# Mutating a nanobody against acylphosphatase

Target, acylphosphatase: MTIKTIQIVVTGQVQGVGFRFSTYQKATKIKLTGYVKNLSTGQVEIVTQGSEEQIKELLQWLDDGGPRSAHIERYHVTDYTKDTVFSRFAVTY

Starting nanobody (numbered sequentially, not by an antibody scheme): EVQLVESGGGVVQPGGSLRLSCAASGFTVSDAALYWYRQAAGIERELIASINSDGDTYYVDSVKGRFTISRDNSENTMYLQMNSLRAEDTGLYYCAALVRPSPSLIQKYWGQGTLVTVSS

The two are predicted to dock like this:
Amino acid sequence: MTIKTIQIVVTGQVQGVGFRFSTYQKATKIKLTGYVKNLSTGQVEIVTQGSEEQIKELLQWLDDGGPRSAHIERYHVTDYTKDTVFSRFAVTY
Amino acid sequence: EVQLVESGGGVVQPGGSLRLSCAASGFTVSDAALYWYRQAAGIERELIASINSDGDTYYVDSVKGRFTISRDNSENTMYLQMNSLRAEDTGLYYCAALVRPSPSLIQKYWGQGTLVTVSS
């Protein structure tokens, strides 16, 4: 089992709409670890760690627009290069 | 290249019906979240209906029971059936899709809009 860590930056109407909590719920159900946090730009950062299949499941949820209360205009995925091990998925500030 | 082209707008009397089409190219409609937005004069564009890749639908309260979003995968086209039209339904109707143009990016694409006018 290969564990990957990625960063996802989400652009749209995604702050103040329950997006972070919904992401936490979805990631926890998939058993991904990492965090979700609001950025000062109005974007949301998701850093998530898990198997390729677990990550694909989260990305498919975002591809379907995430929660109904949010309006995703785009997101961008990059590799997360720090050697951090995440033991849970957290909403951070 | 991703493109969305709306059609089916026009002038209709109150109580009438219209069906809007959104022809998609550059992606498969069954793989994307799809949306209809409406923009009345002087107002920001508002989401009115959506259908996700699993076929789950959403409607705002003002159109629920009157409008139906659907898709035809064989024609790669999304539709909005609008029944019991009212004057407040007048506006530009846009289709939109969340599409993955590359492995690292998803992006919303928009059509040009089609005008619906409800007047006697």

All structures, and all verdicts on whether binding rose, fell or held steady, were computed rather than measured.

## 1. D56S

The nanobody's D56, in CDR2, only grazed the target's R68. Changing it to serine left predicted affinity about the same, so the starting design remained the incumbent, the best design so far. S56 made no lasting target contact, suggesting that this position contributed little.

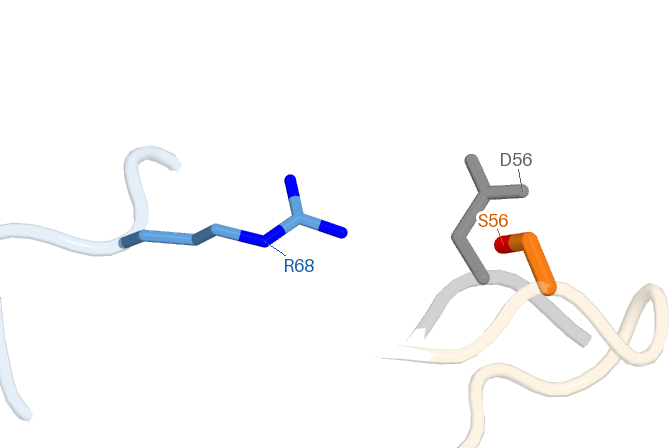
D56S beside target R68, with the old side chain in gray, the new one in orange and target residues in blue. Throughout, dashed lines are the polar contacts of just the one model drawn; the text follows the consensus of the predictions, so the two can differ.

## 2. N52D

N52, also in CDR2, rested against D64 on a target helix. Aspartate here was computed to be roughly neutral and was not kept. D52 preserved the packing while bringing a negative charge near that of D64. Its similar shape may have mattered more than the repulsion.

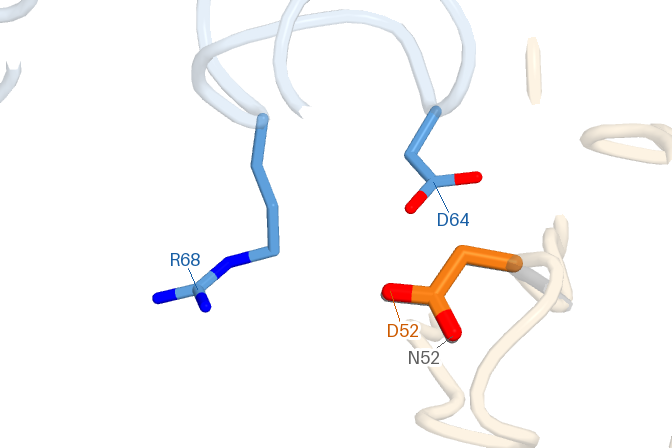
N52D with target D64 and R68.

## 3. Y35N

In CDR1, Y35 brushed the target's D64 and G65. Replacing it with asparagine was predicted to impair binding severely. The mutant could not be placed reliably on the target, so its contacts were unknown. The aromatic ring may have filled space or supported neighboring nanobody residues despite its light contact.

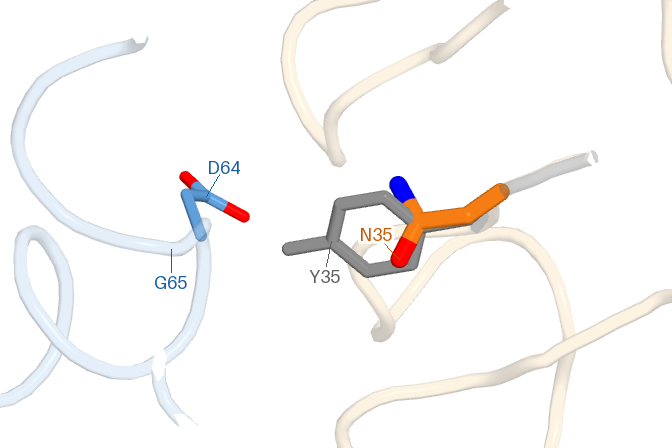
Y35N overlaid on the earlier design's pose, with target D64 and G65.

## 4. L98E

This mutation put glutamate in place of CDR3's L98, which lay against the target's I72. Predicted affinity decreased sharply, and no dependable binding pose emerged. A carboxylate was probably costly to bury beside hydrophobic I72, particularly with the target's acidic D63 nearby.

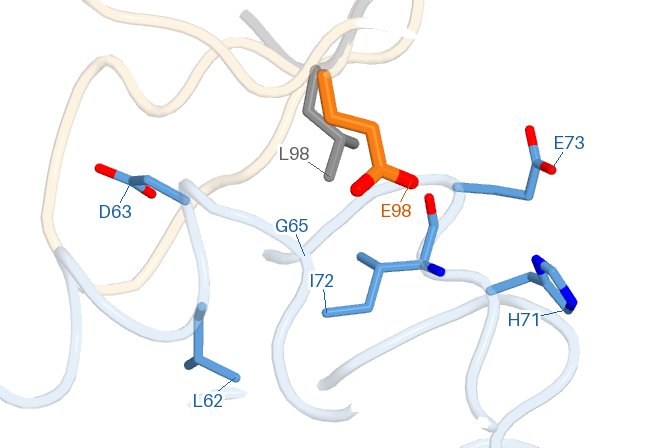
L98E overlaid on the earlier design's pose, with target residues including D63, I72 and E73.

## 5. K108N

K108 in CDR3 held E73, on a target strand, through packing, a salt bridge and a hydrogen bond between backbones. Asparagine in its place was computed to be highly unfavorable. The arrangement of the complex became uncertain. Asparagine retains the backbone groups but lacks lysine's reach and charge, which pointed to the side chain as an important anchor.

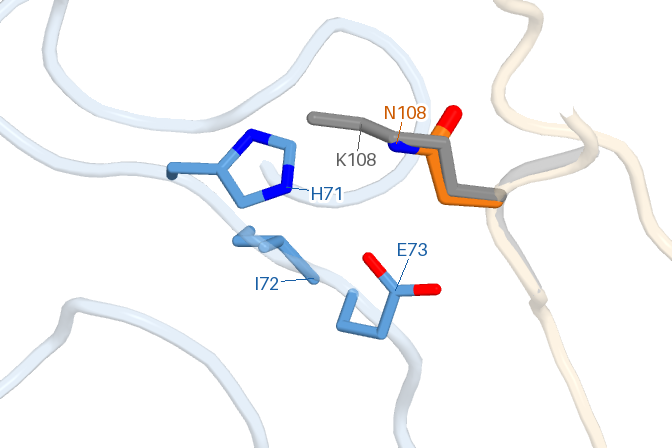
K108N with target H71, I72 and E73.

## 6. I106V

I106 in CDR3 touched the target's D63 and Y75 and shared a backbone hydrogen bond with Y75. Shortening it to valine was predicted to improve binding greatly, and this mutant became the incumbent.

V106 kept both the hydrogen bond and the packing with Y75 but no longer packed against D63. The contacts alone did not explain so large a gain. Isoleucine's particular shape may have fitted awkwardly, with the loss of one carbon letting the paired backbones settle.

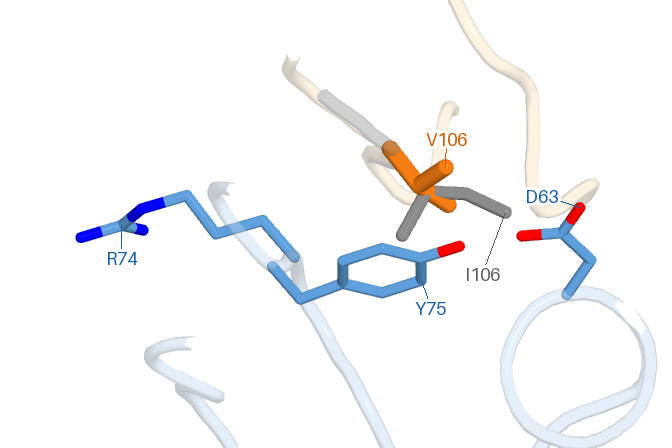
I106V with target D63, R74 and Y75.

## 7. V106M

The newly installed V106, whose target partner was Y75, was changed to methionine. Predicted affinity increased, and M106 was carried forward.

Methionine retained the Y75 interactions and restored packing against the target's D63. Elsewhere in CDR3, R100 now packed against D63 too, and S104 against the target's V77. Since isoleucine had also reached D63, reach alone was an unlikely explanation. An unbranched, flexible chain may have filled the space with less strain.

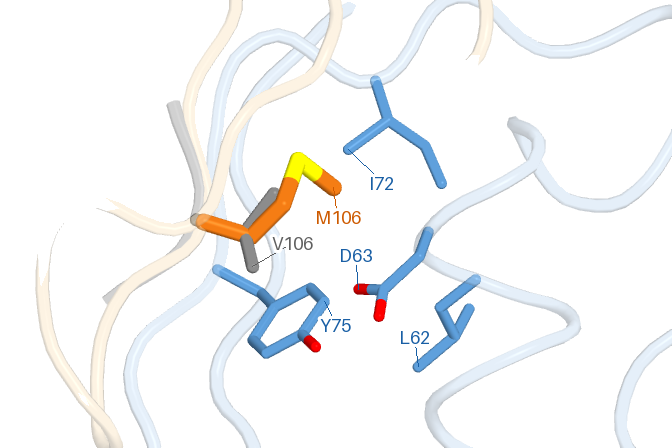
V106M with target L62, D63, I72 and Y75.

## 8. L98R

In the incumbent, L98 of CDR3 made only glancing contact with the target's L62, D63, D64, G65 and I72. Mutation to arginine was computed to be unfavorable.

R98 pressed against D63, G65 and I72 and hydrogen-bonded to the I72 backbone. However, the nanobody's M106 shifted its packing from target D63 to R74, and K108 lost its salt bridge to target E73. Although a positive charge might seem suited to this acidic region, the longer side chain apparently disturbed more valuable interactions.

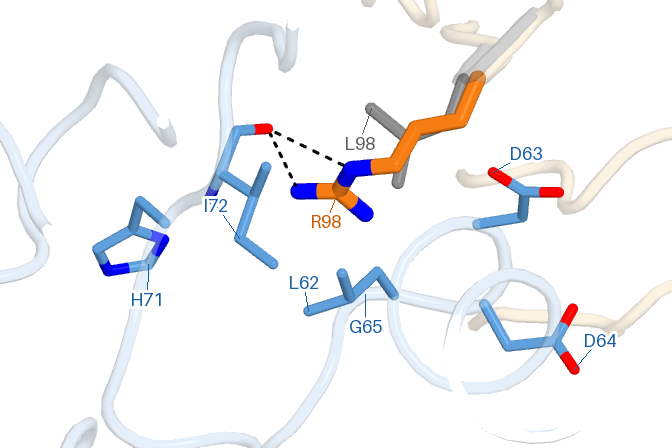
L98R with target residues including D63, G65 and I72.

## 9. S53A

S53 in CDR2 hydrogen-bonded to the target's Q60 and D64 through its side chain, and to D64 through its backbone. With alanine there, predicted affinity decreased steeply. A53 scarcely reached D64, and the nanobody's R100 lost its packing against target D63. Alanine is serine without the hydroxyl, so that group probably secured CDR2 to the helix.

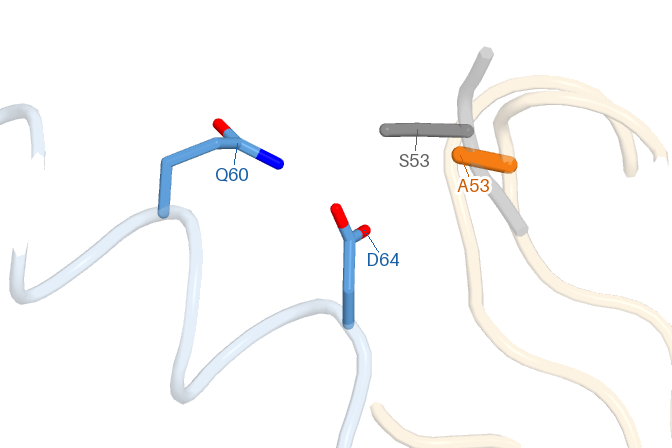
S53A with target Q60 and D64.

## 10. M106D

Aspartate replaced M106, the CDR3 residue that sat against the target's D63 and Y75 and paired with the Y75 backbone. The mutation was predicted to impair binding heavily, and the mutant had no trustworthy pose. It likely removed useful nonpolar surface while forcing a negative charge close to D63.

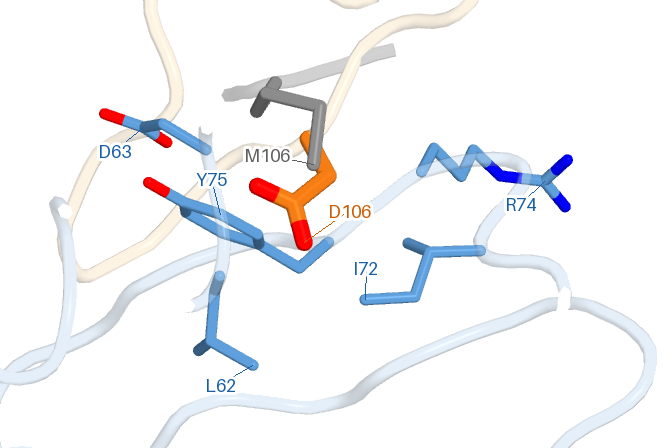
M106D overlaid on the earlier design's pose, with target residues including D63 and Y75.

## 11. A33R

The small A33 of CDR1, tucked against the target's D64, was exchanged for arginine. This was computed to be strongly unfavorable.

R33 still touched D64 and hydrogen-bonded to its backbone, but formed no salt bridge. Meanwhile, two CDR3 packing contacts disappeared: R100 with target D63, and S104 with target V77. Making room for arginine may have nudged the nanobody out of position.

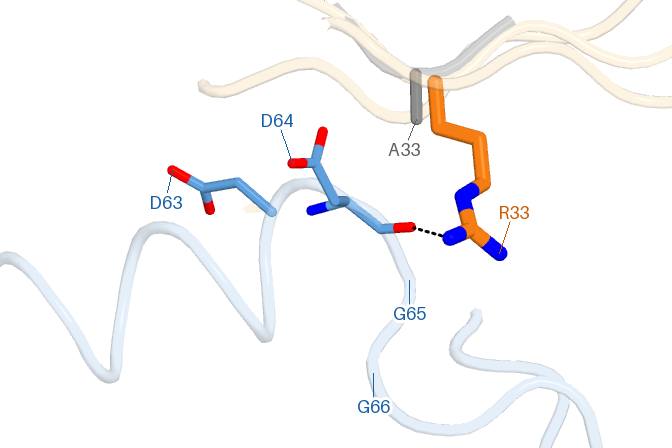
A33R with target D63, D64, G65 and G66.

## 12. S53Y

This mutant carried tyrosine in place of S53, CDR2's hydrogen-bonding partner for the target's Q60 and D64. Predicted affinity decreased.

Y53 lay against target D63 and D64 without serine's hydrogen bonds. The nanobody's N52 gained a hydrogen bond to D64, and its D54 no longer sat near that like charge. These compensations may explain why tyrosine cost less than alanine, though they apparently could not replace a small, well-placed hydroxyl.

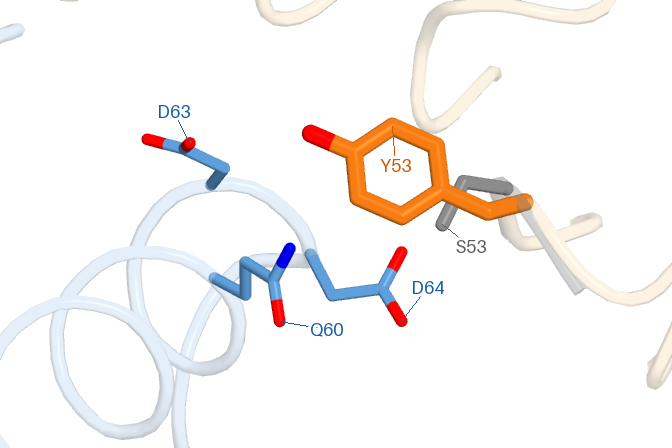
S53Y with target Q60, D63 and D64.

## 13. L98Y

CDR3's L98, loosely touching target residues L62 through G65 and I72, was mutated to tyrosine. The change was predicted to impair binding.

Like arginine, Y98 packed against D63, G65 and I72 and hydrogen-bonded to the I72 backbone. The nanobody's Y35 also gained a hydrogen bond to the target's D64 backbone, and L105 met target R74. In exchange, K108 lost its salt bridge to target E73, while R100 and S104 lost their packing against target D63 and V77. Extra bulk again seemed to buy local contacts at the expense of the rest of CDR3.

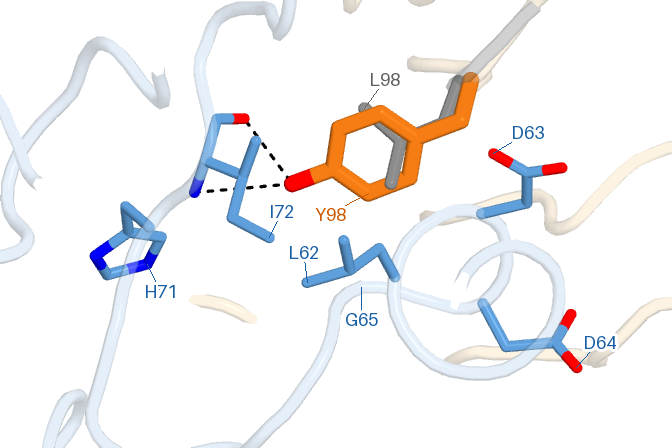
L98Y with target residues including D63, G65 and I72.

## 14. N52I

Isoleucine was substituted for N52, which leaned on the target's D64 from CDR2. The mutation was computed to be favorable, and I52 joined M106 in the incumbent.

I52 packed against the same residue, while the nanobody's D54 was no longer close to D64. Reduced repulsion may have helped, but that pairing had also vanished in D56S without a predicted benefit. Since polar asparagine and aspartate had fared alike, a better nonpolar fit against the carbon atoms of D64 was a plausible contributor.

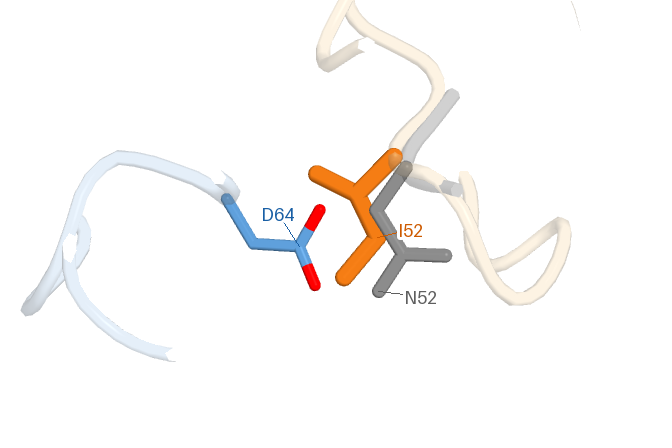
N52I with target D64.

## 15. R100I

R100 in CDR3 packed against the target's D63, formed a salt bridge with it and hydrogen-bonded to target Y75. Swapping it for isoleucine brought a large decrease in predicted affinity. No convincing complex was obtained. Isoleucine can form neither polar interaction, so the mutation probably removed a link to both the target's helix and its strand.

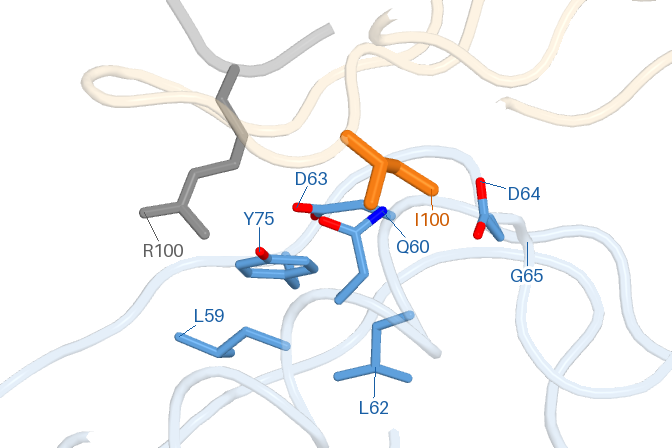
R100I overlaid on the earlier design's pose, with target residues including D63 and Y75.

## 16. L98Y

L98Y was tried again, now with I52 present. L98 still only skimmed the target's L62 through G65 and I72. Tyrosine was computed to be unfavorable in this background too.

Y98 made the same contacts as before, the gains at Y35 and L105 recurred, and the nanobody's S53 picked up a hydrogen bond to target Q60. Lost were the packing of framework residue L47 against target H71, that of S104 against target V77, and K108's salt bridge to target E73. That bridge had broken with every larger residue at position 98, making it a likely part of the cost.

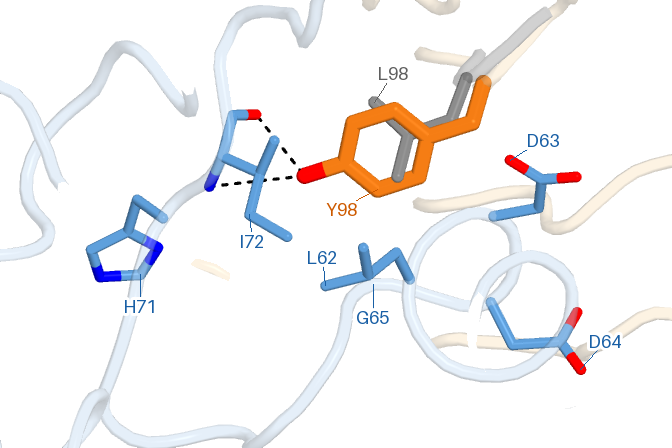
L98Y with target L62, D63, D64, G65, H71 and I72.

## 17. M106Y

M106, still contacting the target's D63 and Y75 from CDR3, was replaced with tyrosine. This was predicted to impair binding drastically, and the nanobody's placement was left unresolved. A broad, rigid ring was probably too much for a site that had accommodated valine and flexible methionine.

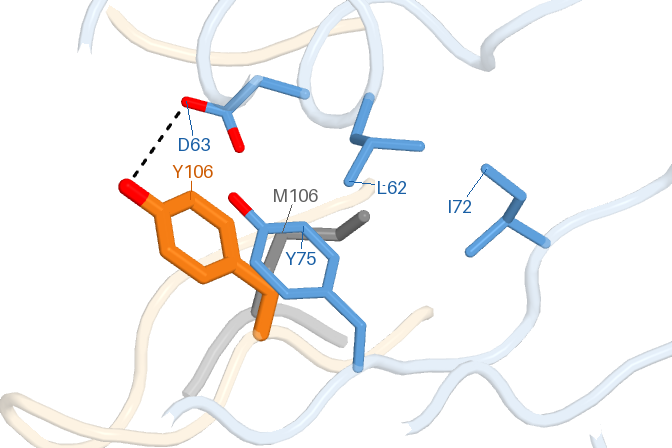
M106Y with target L62, D63, I72 and Y75.

## 18. Y35W

Tryptophan took the place of Y35, the CDR1 residue in light contact with the target's D64 and G65. Predicted affinity decreased, and the incumbent stood.

W35 packed more fully against both residues, and S53 gained a hydrogen bond to target Q60. However, L47 lost its packing against target H71, and K108 its salt bridge to target E73. Together with Y35N, this suggested that the position needed some bulk but that tryptophan supplied too much.

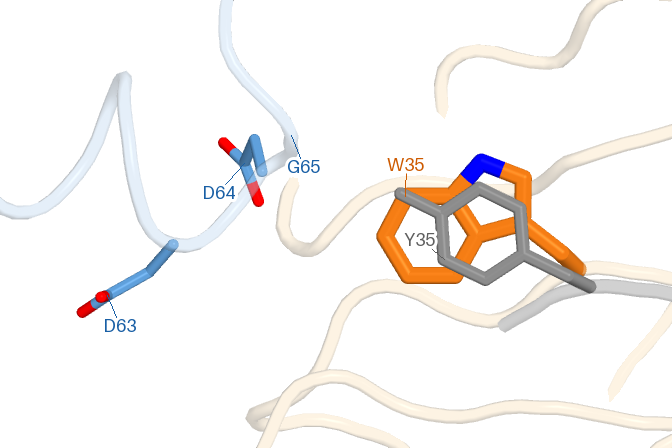
Y35W with target D63, D64 and G65.

## The final design and what the target wants

The best design was the mutant from step 14, which differed from the start by N52I and I106M, the latter reached by way of valine. It was predicted to bind far better than the starting nanobody, and its interface was modelled with confidence.

Final sequence: EVQLVESGGGVVQPGGSLRLSCAASGFTVSDAALYWYRQAAGIERELIASIISDGDTYYVDSVKGRFTISRDNSENTMYLQMNSLRAEDTGLYYCAALVRPSPSLMQKYWGQGTLVTVSS

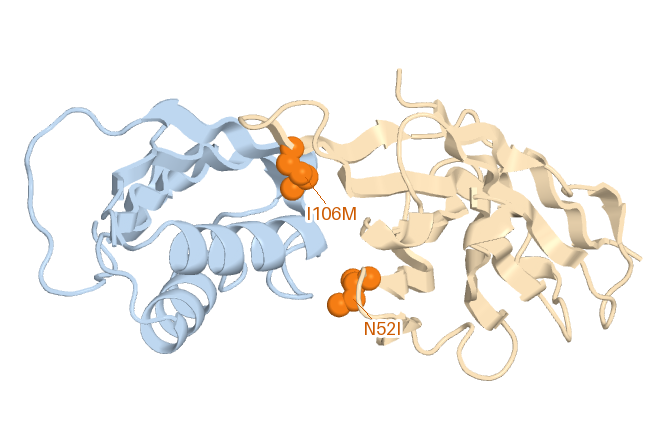
The final complex, with the target in pale blue, the nanobody in pale orange and the side chains that differ from the start as orange spheres.

The predictions favored a CDR3 whose S104, M106 and K108 paired backbone to backbone with the target's V77, Y75 and E73. They also favored long, positive side chains at nanobody positions 100 and 108, facing target D63 and E73. Position 106 suited a nonaromatic, hydrophobic residue, with methionine ahead of valine and both well ahead of isoleucine.

Around the target's D64, the preferred nanobody residues were a small alanine at 33, tyrosine at 35, nonpolar isoleucine at 52 and a hydrogen-bonding serine at 53. Leucine at 98 outperformed every replacement tried, despite its modest contacts.

The predictions argued against acidic residues at 98 or 106, against removing the charges at 100 and 108, the hydroxyl at 53 or the ring at 35, and against bulkier residues at 33, 35, 53, 98 or 106. Larger side chains often added contacts locally while breaking others, so the favored designs were those that preserved the fit across the whole interface.